Side-chain edits in a minibinder designed against a Blautia amidohydrolase-related protein

A tryptophan on a surface helix is the most distinctive residue of this site on the amidohydrolase-related domain-containing protein from Blautia sp. OF03-15BH. Aliphatic side chains lie beside it, and a second helix and a histidine-bearing loop complete the surface. The binder is an 85-residue minibinder that presents β-strands to the site. All structures here are predicted, and every statement about binding is inferred from them without any measurement.

Target sequence: MIDTHIHVGDIEEINKAVKKAEYEQYVLLSGSVAPKCVWGNLELLDIKKKAPEKIYTYACFHTTGKGAPEADELLRQVQAYHKVGFDGMKLLFGKPELRKAYGVSLCDECYDPMYDFLEKNNIPVLLHSNDPVEFWDKERIPKWAIGAGYYCDETYPTHEQIREETIGILKKHPKLNLTIAHIFFLSNSDRYDLAEEYLPIALEWTKRMYPDPAEQEKIKEKLLALVEK

Starting binder sequence: GLTPLDDIDVDVTYGDGIVRIRIDLSDVDEDSFLFIYVTLYDDDDDGEVEDEYALFVQVDGDTFTLTLPTDDDDVLVEVDVYLYD

Predicted complex (target, then binder):
């Protein structure tokens, strides 16, 4: 259910997404880094106009990509996107390469004005936090991930560090409507210790993502099955 | 849609490792939404793009200012401003 978000980048993919959403609600989000993500944000607004009761849109924002984001600029962007009609925000800060490039914790104070605004206005946030743990292991990372540049060598923050910083967001902003993208994205491997490492985080955010008890229980069952052999 | 705004004054100043861009919005309606595209070019003869920035801005007052990092102290700056409606 939460995995029904679609990244769109041109008019033909937008038209396909609208056709797919004809009978269901659909979360569309810009998934590109700047400057492409700003173009994608504008395209999402046009798509929403075509089916406003079916389509929810999440905007991404642009940073320089070098060093800590500016708190005032982050706040300005989320206010503008909220005012123009976006339903939520997609945050990419938790991608290991972006976390490394920004050089600050995911719960750094530079994010506080943005998070406070999002929390106060009950704006849903979808955060890409971390990558599969095998991306830190030269022996286990898939060839396609190496080709995409996803290998995390010793210069990267550790997988555990990014996880702890993500938890830090929840501690600082306890009413933030935060959804962690890809927390249910499990490795291609049958490694139960990988699933076990994610389990406390996944259970915490399952409560937030699935307020319906029946749905919440289904997700818990899937997570527990992945931890056990 | 996007409508180009062709008569926007832009001031560019350079500092230590930064470029400062000041955009005069005094002739743009308050609360309008703008798409602003900034391209930094290397100042050599091949005109190679060094960086690109895209911003979505709600007009608030008579100016908009941004400061961008640069490794090159003489980059060329192109600013394109569009009204979003």
């Amino acid at each position: 259910m939460i995995d029904t978000h679609i990244h769109v980048g041109d008019i033909e993919e937008i038209n396909k997404a609208v056709k797919k959403a004809e009978y269901e609600q659909y979360v569309l989000l810009s998934g590109s880094v700047a400057p492409k993500c700003v173009w994608g944000n504008l395209e999402l607004l046009d798509i929403k106009k075509k089916a406003p009761e079916k389509i929810y849109t999440y905007a991404c924002f642009h940073t320089t990509g070098k060093g800590a984001p500016e708190a005032d600029e982050l706040l300005r962007q989320v206010q503008a996107y909220h005012k123009v009609g976006f339903d939520g925000m997609k945050l990419l800060f938790g991608k290991p390469e972006l976390r490394k490039a920004y050089g600050v914790s995911l719960c750094d104070e530079c994010y506080d004005p943005m998070y406070d605004f999002l929390e106060k206005n009950n704006i849903p946030v979808l955060l890409h936090s971390n990558d599969p743990v095998e991306f830190w292991d030269k022996e286990r990372i898939p060839k396609w991930a190496i080709g995409a540049g996803y290998y995390c060598d010793e210069t990267y923050p550790t997988h555990e560090q990014i996880r702890e910083e993500t938890i830090g967001i929840l501690k600082k902003h306890p009413k933030l409507n935060l959804t962690i993208a890809h927390i249910f994205f499990l490795s291609n491997s049958d490694r139960y210790d990988l699933a076990e490492e994610y389990l406390p985080i996944a259970l915490e955010w399952t409560k937030r993502m699935y307020p319906d008890p029946a749905e919440q229980e289904k997700i818990k069952e899937k997570l527990l099955a992945l931890v056990e052999k | 849609g996007l409508t180009p705004l062709d008569d926007i004054d832009v001031d560019v100043t350079y500092g230590d490792g930064i470029v400062r861009i000041r955009i005069d919005l005094s002739d743009v309606d308050e609360d309008s939404f703008l798409f602003i595209y900034v391209t930094l070019y290397d100042d050599d003869d091949d005109g190679e793009v060094e960086d690109e920035y895209a911003l979505f801005v709600q007009v608030d007052g008579d100016t908009f200012t941004l400061t961008l990092p640069t490794d090159d102290d003489d980059v060329l700056v192109e600013v394109d401003v569009y009204l979003y409606d």

In the starting model, binder F56 rests against target L42, A80, Y81 and V84 and forms a backbone hydrogen bond with target R76. Binder L2 and F35 cover target W39 and L42, binder F33 and Y84 meet target V84, and binder Y53 lies against target H62 and T64. Each trial is compared with the baseline, meaning the best design up to that point.

Trial 1 makes the edit L55A in strand 5, where the leucine grazes target V38, E73 and R76. Predicted binding is much stronger, and the edit enters the baseline. The alanine lightly touches target V38 and H62, while binder Y84 gains a hydrogen bond to target D46 and binder F33 loses its packing against target A80. Since alanine itself offers little contact, removing bulk probably lets the strand settle more favorably.

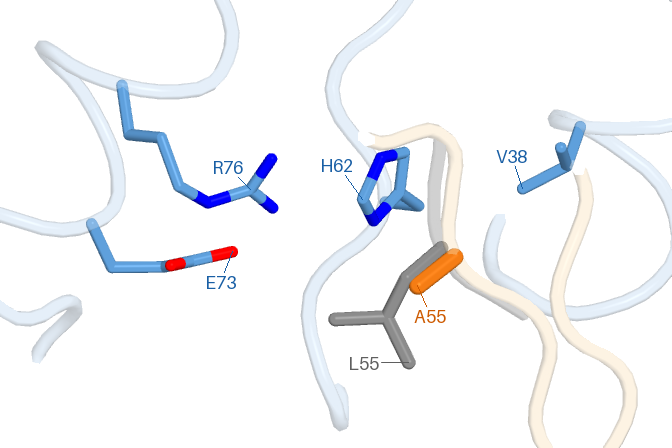
Binder edit L55A with target V38, H62, E73 and R76, showing the old side chain in gray, the new one in orange and target residues in blue. These views use one predicted model apiece and draw its polar contacts as dashes; only those that persist from model to model count as bonds in the text.

Trial 2 introduces L2V/Y53R. Binder L2 lies against target W39 and L42, while Y53 contacts target A34 and T64 and hydrogen-bonds to the backbone and side chain of target H62. The result is a large predicted loss. The binder can no longer be placed reliably, so new contacts are unknown. Valine may lack the leucine's reach, and arginine may be a poor substitute for the ring, but the effects cannot be separated.

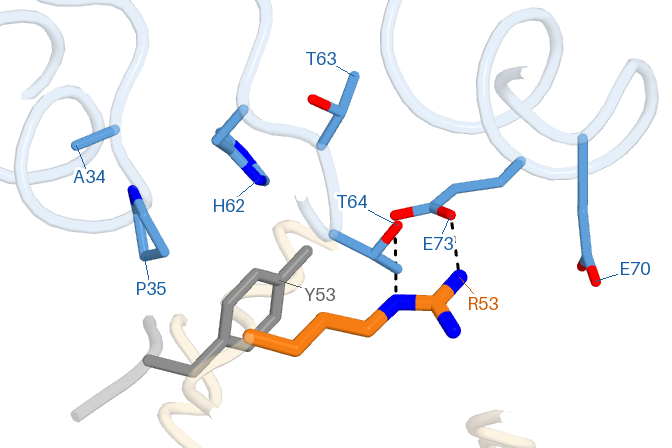
Binder edit Y53R near target A34, P35, H62, T63 and T64.

Trial 3 applies A55M/V57Q to strand 5, where A55 brushes target V38 and H62 and V57 brushes target R76. The variant is far inferior by the score and has no dependable docked structure. Renewed bulk at binder position 55 could crowd the strand, consistent with trial 1, although the glutamine may also be responsible.

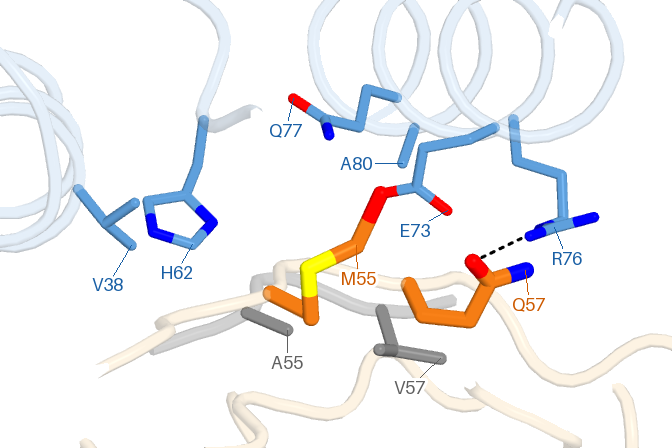
Binder edits A55M/V57Q among target V38, H62, E73, R76, Q77 and A80.

Trial 4 tests E52V, replacing a glutamate that only just reaches target P35. Predicted binding is much weaker. The valine packs against that proline, so the contacts do not explain the loss.

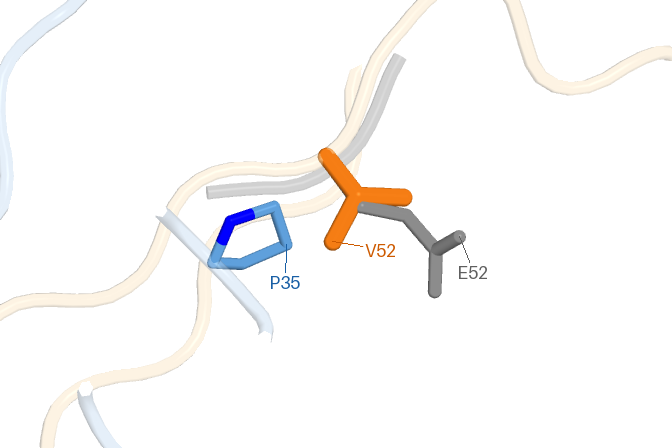
Binder edit E52V beside target P35.

In trial 5, L2D/F64A replaces the leucine on target W39 and L42 and the phenylalanine on target R76. The pair is expected to hurt considerably. The aspartate keeps only marginal contact with the leucine's partners, and the alanine has no consistent partner. Binder Y84 switches its hydrogen bond from target D46 to K49, and binder F33 regains target A80. A charge beside a nonpolar patch and the missing ring against the arginine are both plausible costs.

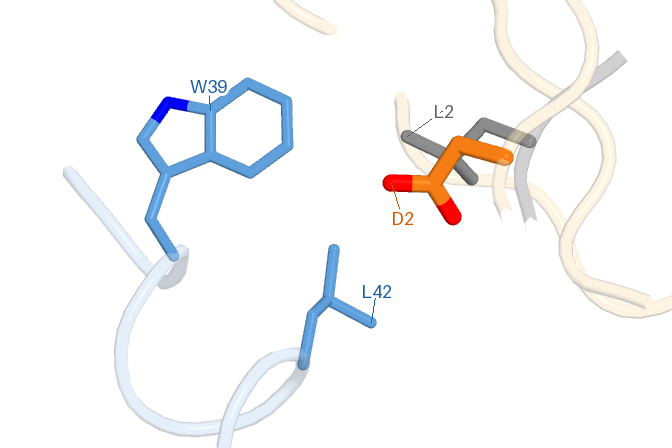
Binder edit L2D beside target W39 and L42.

Trial 6 combines L2M/Y84L. Binder L2 covers target W39 and L42, and Y84 lies against target L42, L45 and V84 while hydrogen-bonding to D46. A large predicted loss follows. The methionine retains only target L42, and the new leucine merely skims target L45 and V84. Added packing of binder F33 against target A80 and binder E52 against target P35 does not compensate. Thinner coverage of the hydrophobic patch and loss of the tyrosine hydroxyl may both contribute.

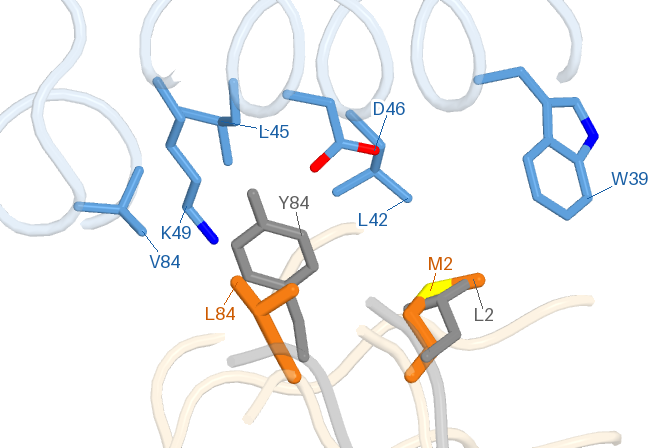
Binder edits L2M/Y84L with target W39, L42, L45, D46, K49 and V84.

Trial 7 makes the single edit Y53E, at the tyrosine that contacts target A34 and T64 and hydrogen-bonds to H62. Predicted binding is far weaker. The glutamate has only glancing contact with target A34, P35, H62 and T64. Farther away, binder L2 loses target W39, and binder Y84 loses its bond to target D46. The tyrosine therefore seems to help seat the whole binder, supplying a flat surface that a flexible carboxylate side chain lacks.

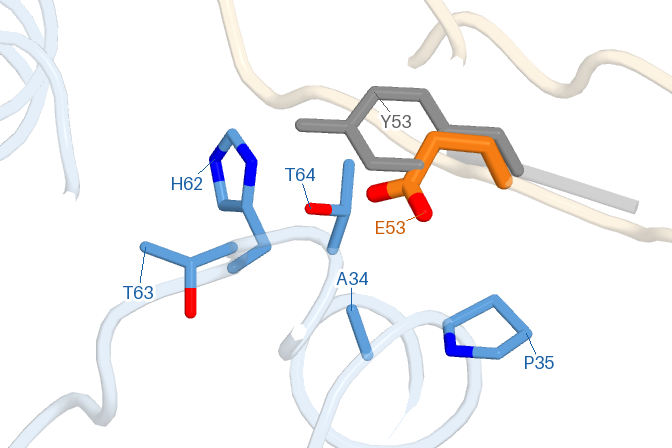
Binder edit Y53E among target A34, P35, H62, T63 and T64.

Trial 8 introduces F33D/A55G, where F33 rests on target K83 and V84 and A55 lightly touches target V38 and H62. This design is markedly inferior by the score, and its placement on the target is uncertain. Aspartate could in principle pair with the lysine but gives up nonpolar cover of the valine, while glycine tends to loosen a β-strand. Either could account for the result.

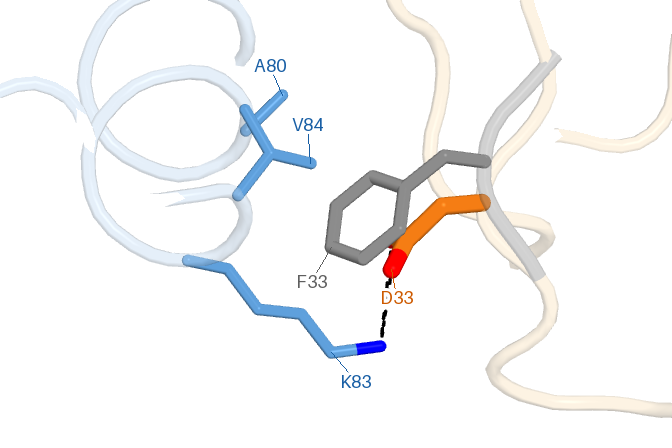
Binder edit F33D near target A80, K83 and V84.

Trial 9 alters the binder's C-terminus with Y84N/D85N. The tyrosine engages target L42, L45, V84 and D46, whereas the aspartate only grazes target K49. The edits are expected to hurt greatly, and no reliable complex emerges. Asparagine is probably too short and polar to replace the ring. This agrees with trial 6, though neither trial changes the tyrosine alone.

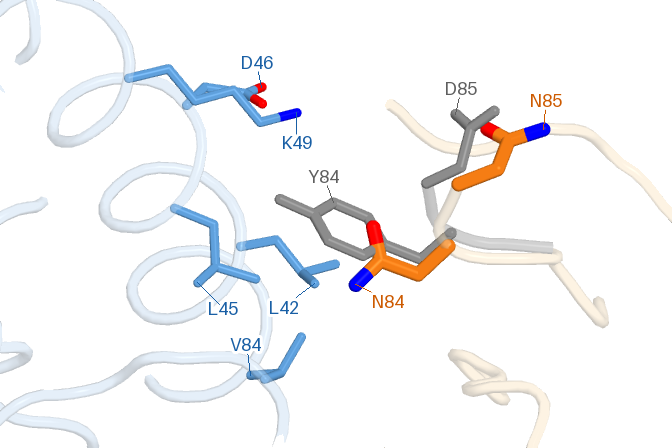
Binder edits Y84N/D85N with target L42, L45, D46, K49 and V84.

Trial 10 tests D51Y/A55L at lightly engaged positions, with D51 near target K66 and A55 near target V38 and H62. The predicted loss is large, and the model gives no trustworthy contacts. Restoring the leucine reverses trial 1 and is a likely cause, although the bulky tyrosine may add a cost of its own.

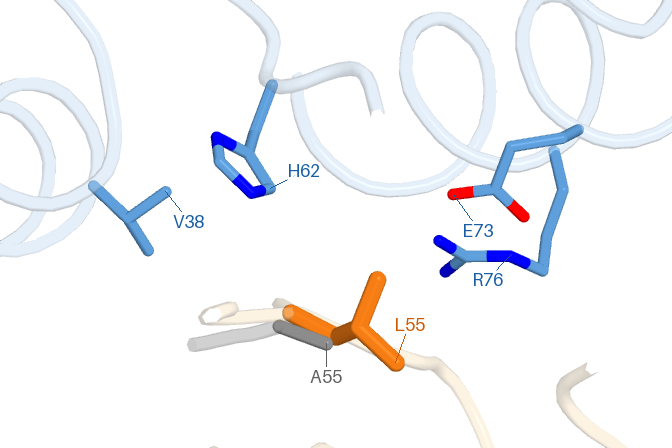
Binder edit A55L among target V38, H62, E73 and R76.

Trial 11 applies D51M/Q58H to strand 5, where D51 brushes target K66 and Q58 lies against target K83. Predicted binding is stronger, and both edits are carried forward. The methionine packs against target T64, and the histidine contacts target A80 as well as K83. Each appears to extend the strand's contact surface, through a flexible nonpolar chain in one case and a flat ring in the other, so neither can be credited alone.

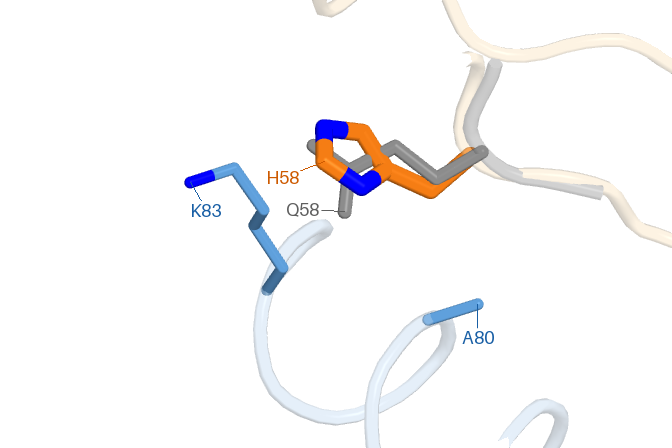
Binder edit Q58H beside target A80 and K83.

Trial 12 combines L2F/D71E. In the current baseline L2 rests on target W39, and the binder's loop residue D71 has no persistent partner. Predicted binding is much weaker. The phenylalanine nevertheless contacts target W39 and L42, the glutamate grazes target K66, and binder E52 gains packing against target P35. These contacts leave the loss unexplained.

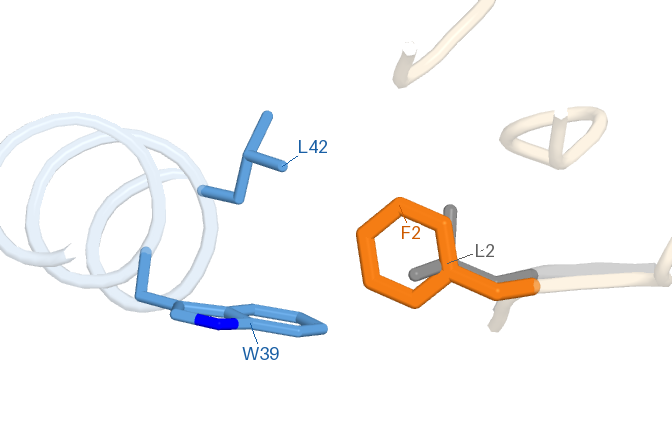
Binder edit L2F beside target W39 and L42.

Trial 13 introduces F35A/T67K, where F35 lies against target V38, W39 and L42 and T67 skims target T64. The pair yields a predicted gain and joins the baseline. The alanine keeps only target W39, against which binder Y82 now also packs, and the lysine lightly touches target T64 and E70. Removing the phenyl ring may let the tryptophan settle against Y82, and the lysine may complement the nearby glutamate's charge, although no salt bridge is modelled. Their separate contributions are unknown.

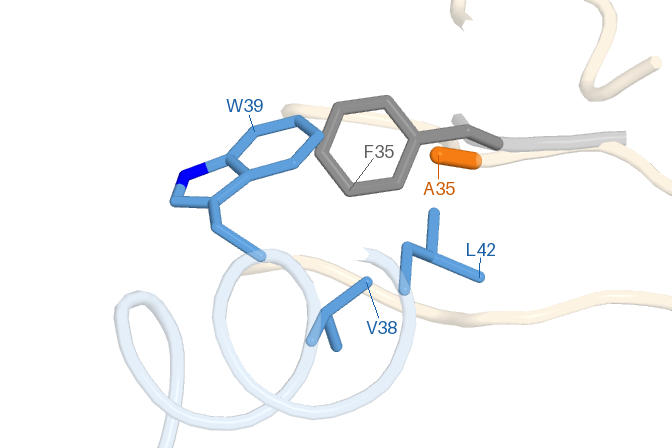
Binder edit F35A with target V38, W39 and L42.

Trial 14 places D73P in a binder loop that has no regular contact with the target at this position. Predicted binding is essentially unchanged, and the baseline stands. The proline also lacks a steady partner, and the loop apparently tolerates its restricted backbone.

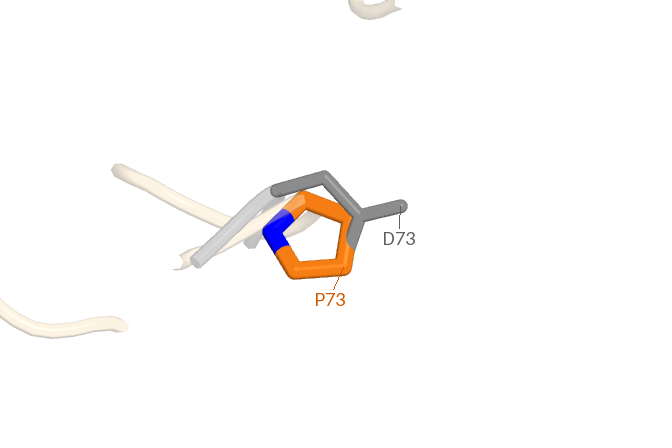
Binder edit D73P, with no target residue close enough to draw.

Trial 15 tests G61A, at another binder loop position without a lasting target contact. The variant is equivalent by the score and is not retained. Alanine gains no partner, which suggests that the added methyl group lies outside the interface.

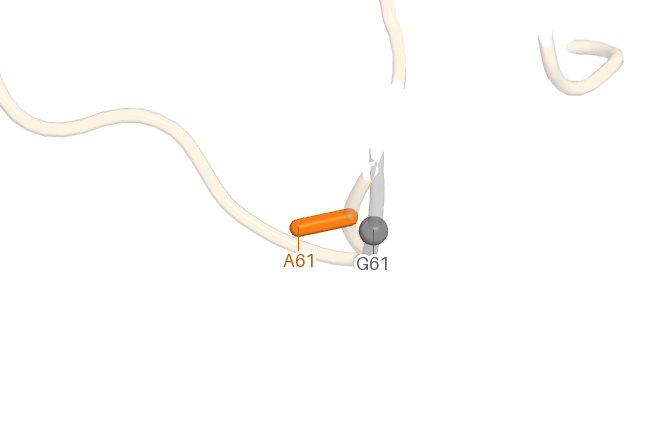
Binder edit G61A, with no target residue in drawing range.

Trial 16 makes the edit Y37K in strand 4, where the tyrosine rests on target P35 and W39. There is no clear predicted gain or loss, and the baseline is kept. The lysine retains target W39, binder A54 gains contact with that tryptophan, and binder D31 forms a salt bridge with target K83. The lysine's methylene chain may stand in for part of the ring, with the new contacts offsetting the remainder.

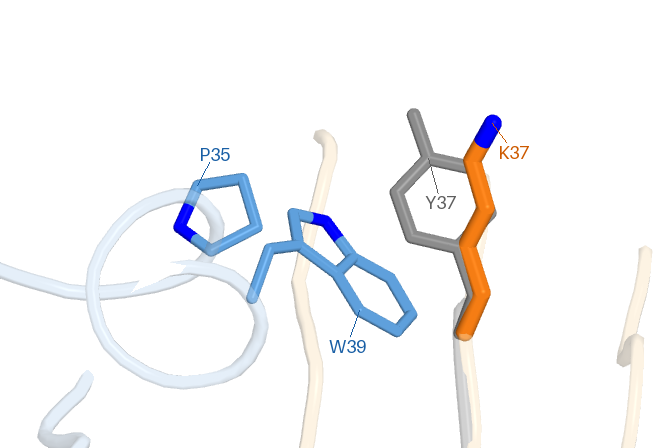
Binder edit Y37K beside target P35 and W39.

In trial 17, E50A removes a strand 5 glutamate that has no stable target contact. The edit is expected neither to help nor to hurt and is not carried forward. The alanine is likewise unengaged. The salt bridge between binder D31 and target K83 appears again, suggesting that this pairing adds little by itself.

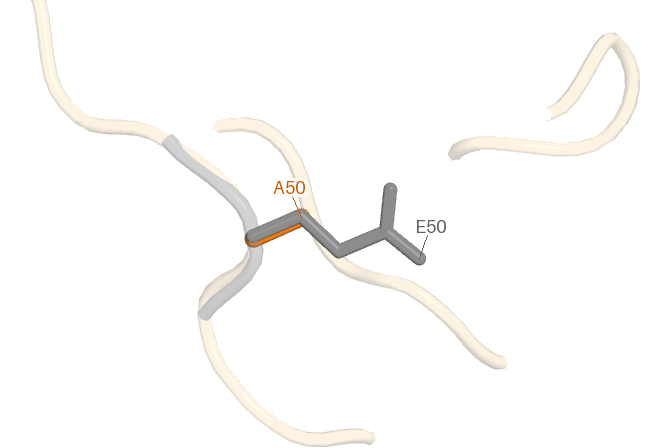
Binder edit E50A, with no target residue near enough to show.

Trial 18 applies V38A/F64Y. The binder's own V38 has no consistent target contact, while F64 lies against target R76. Predicted binding stays about the same, leaving the baseline in place. The alanine finds no partner, and the tyrosine preserves the packing and adds a hydrogen bond to the arginine. That bond may merely replace one to water, or the valine edit may mask a benefit.

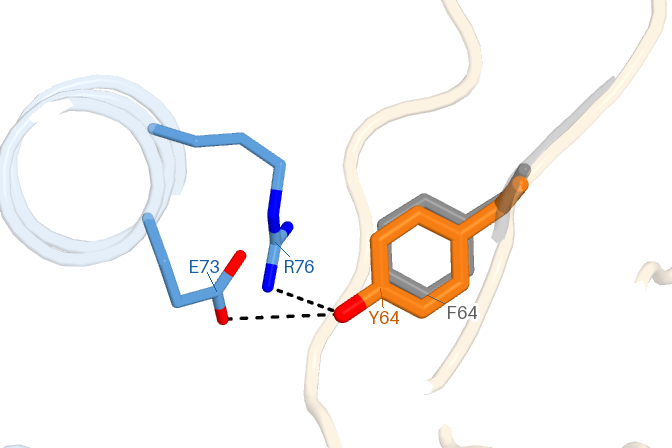
Binder edit F64Y near target E73 and R76.

The best design overall is the one from trial 13, which carries F35A/D51M/L55A/Q58H/T67K. Its predicted binding is much stronger than that of the starting design, and its interface is modelled with confidence.

Final binder sequence: GLTPLDDIDVDVTYGDGIVRIRIDLSDVDEDSFLAIYVTLYDDDDDGEVEMEYAAFVHVDGDTFTLKLPTDDDDVLVEVDVYLYD

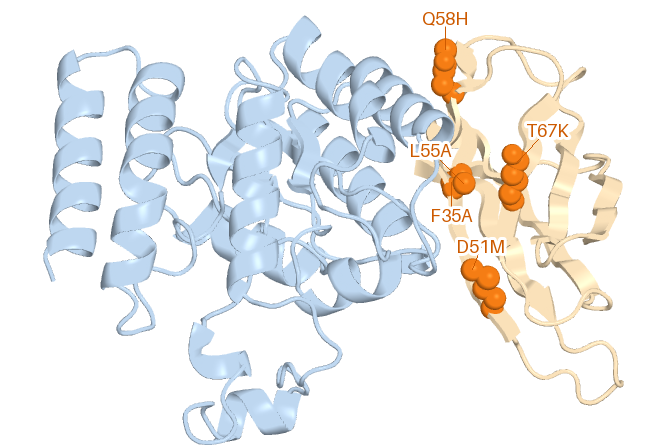
The whole final complex, with the target in pale blue, the binder in pale orange and side chains that differ from the start as orange spheres.

Taken together, the predictions favor a largely nonpolar binder face with tyrosines that both pack and hydrogen-bond. Binder Y53 lies along target H62, T63 and T64 and bonds to the H62 backbone, and a single edit supports its importance. Binder Y84 covers target L42, L45 and V84 and bonds to D46 and K49. The case for Y84, for leucine at binder position 2 against target W39 and L42, and for phenylalanine at binder position 33 against target K83 and V84 rests on paired edits. Binder F56 is central in the model but untested, and either phenylalanine or tyrosine at binder position 64 appears to suit target R76.

Among these large side chains, the predictions favor alanine at binder position 55. They also favor binder A35 together with K67, and H58 together with M51, although M51 and K67 are not among the main contacts of the final model. Changes to avoid on the binder are glutamate at 53, valine at 52 and leucine at 55, and, less certainly, methionine or glycine at 55, replacement of L2, or loss of the rings at 33, 64 and 84. Single edits away from the interface make little predicted difference, and an added contact does not by itself imply stronger predicted binding.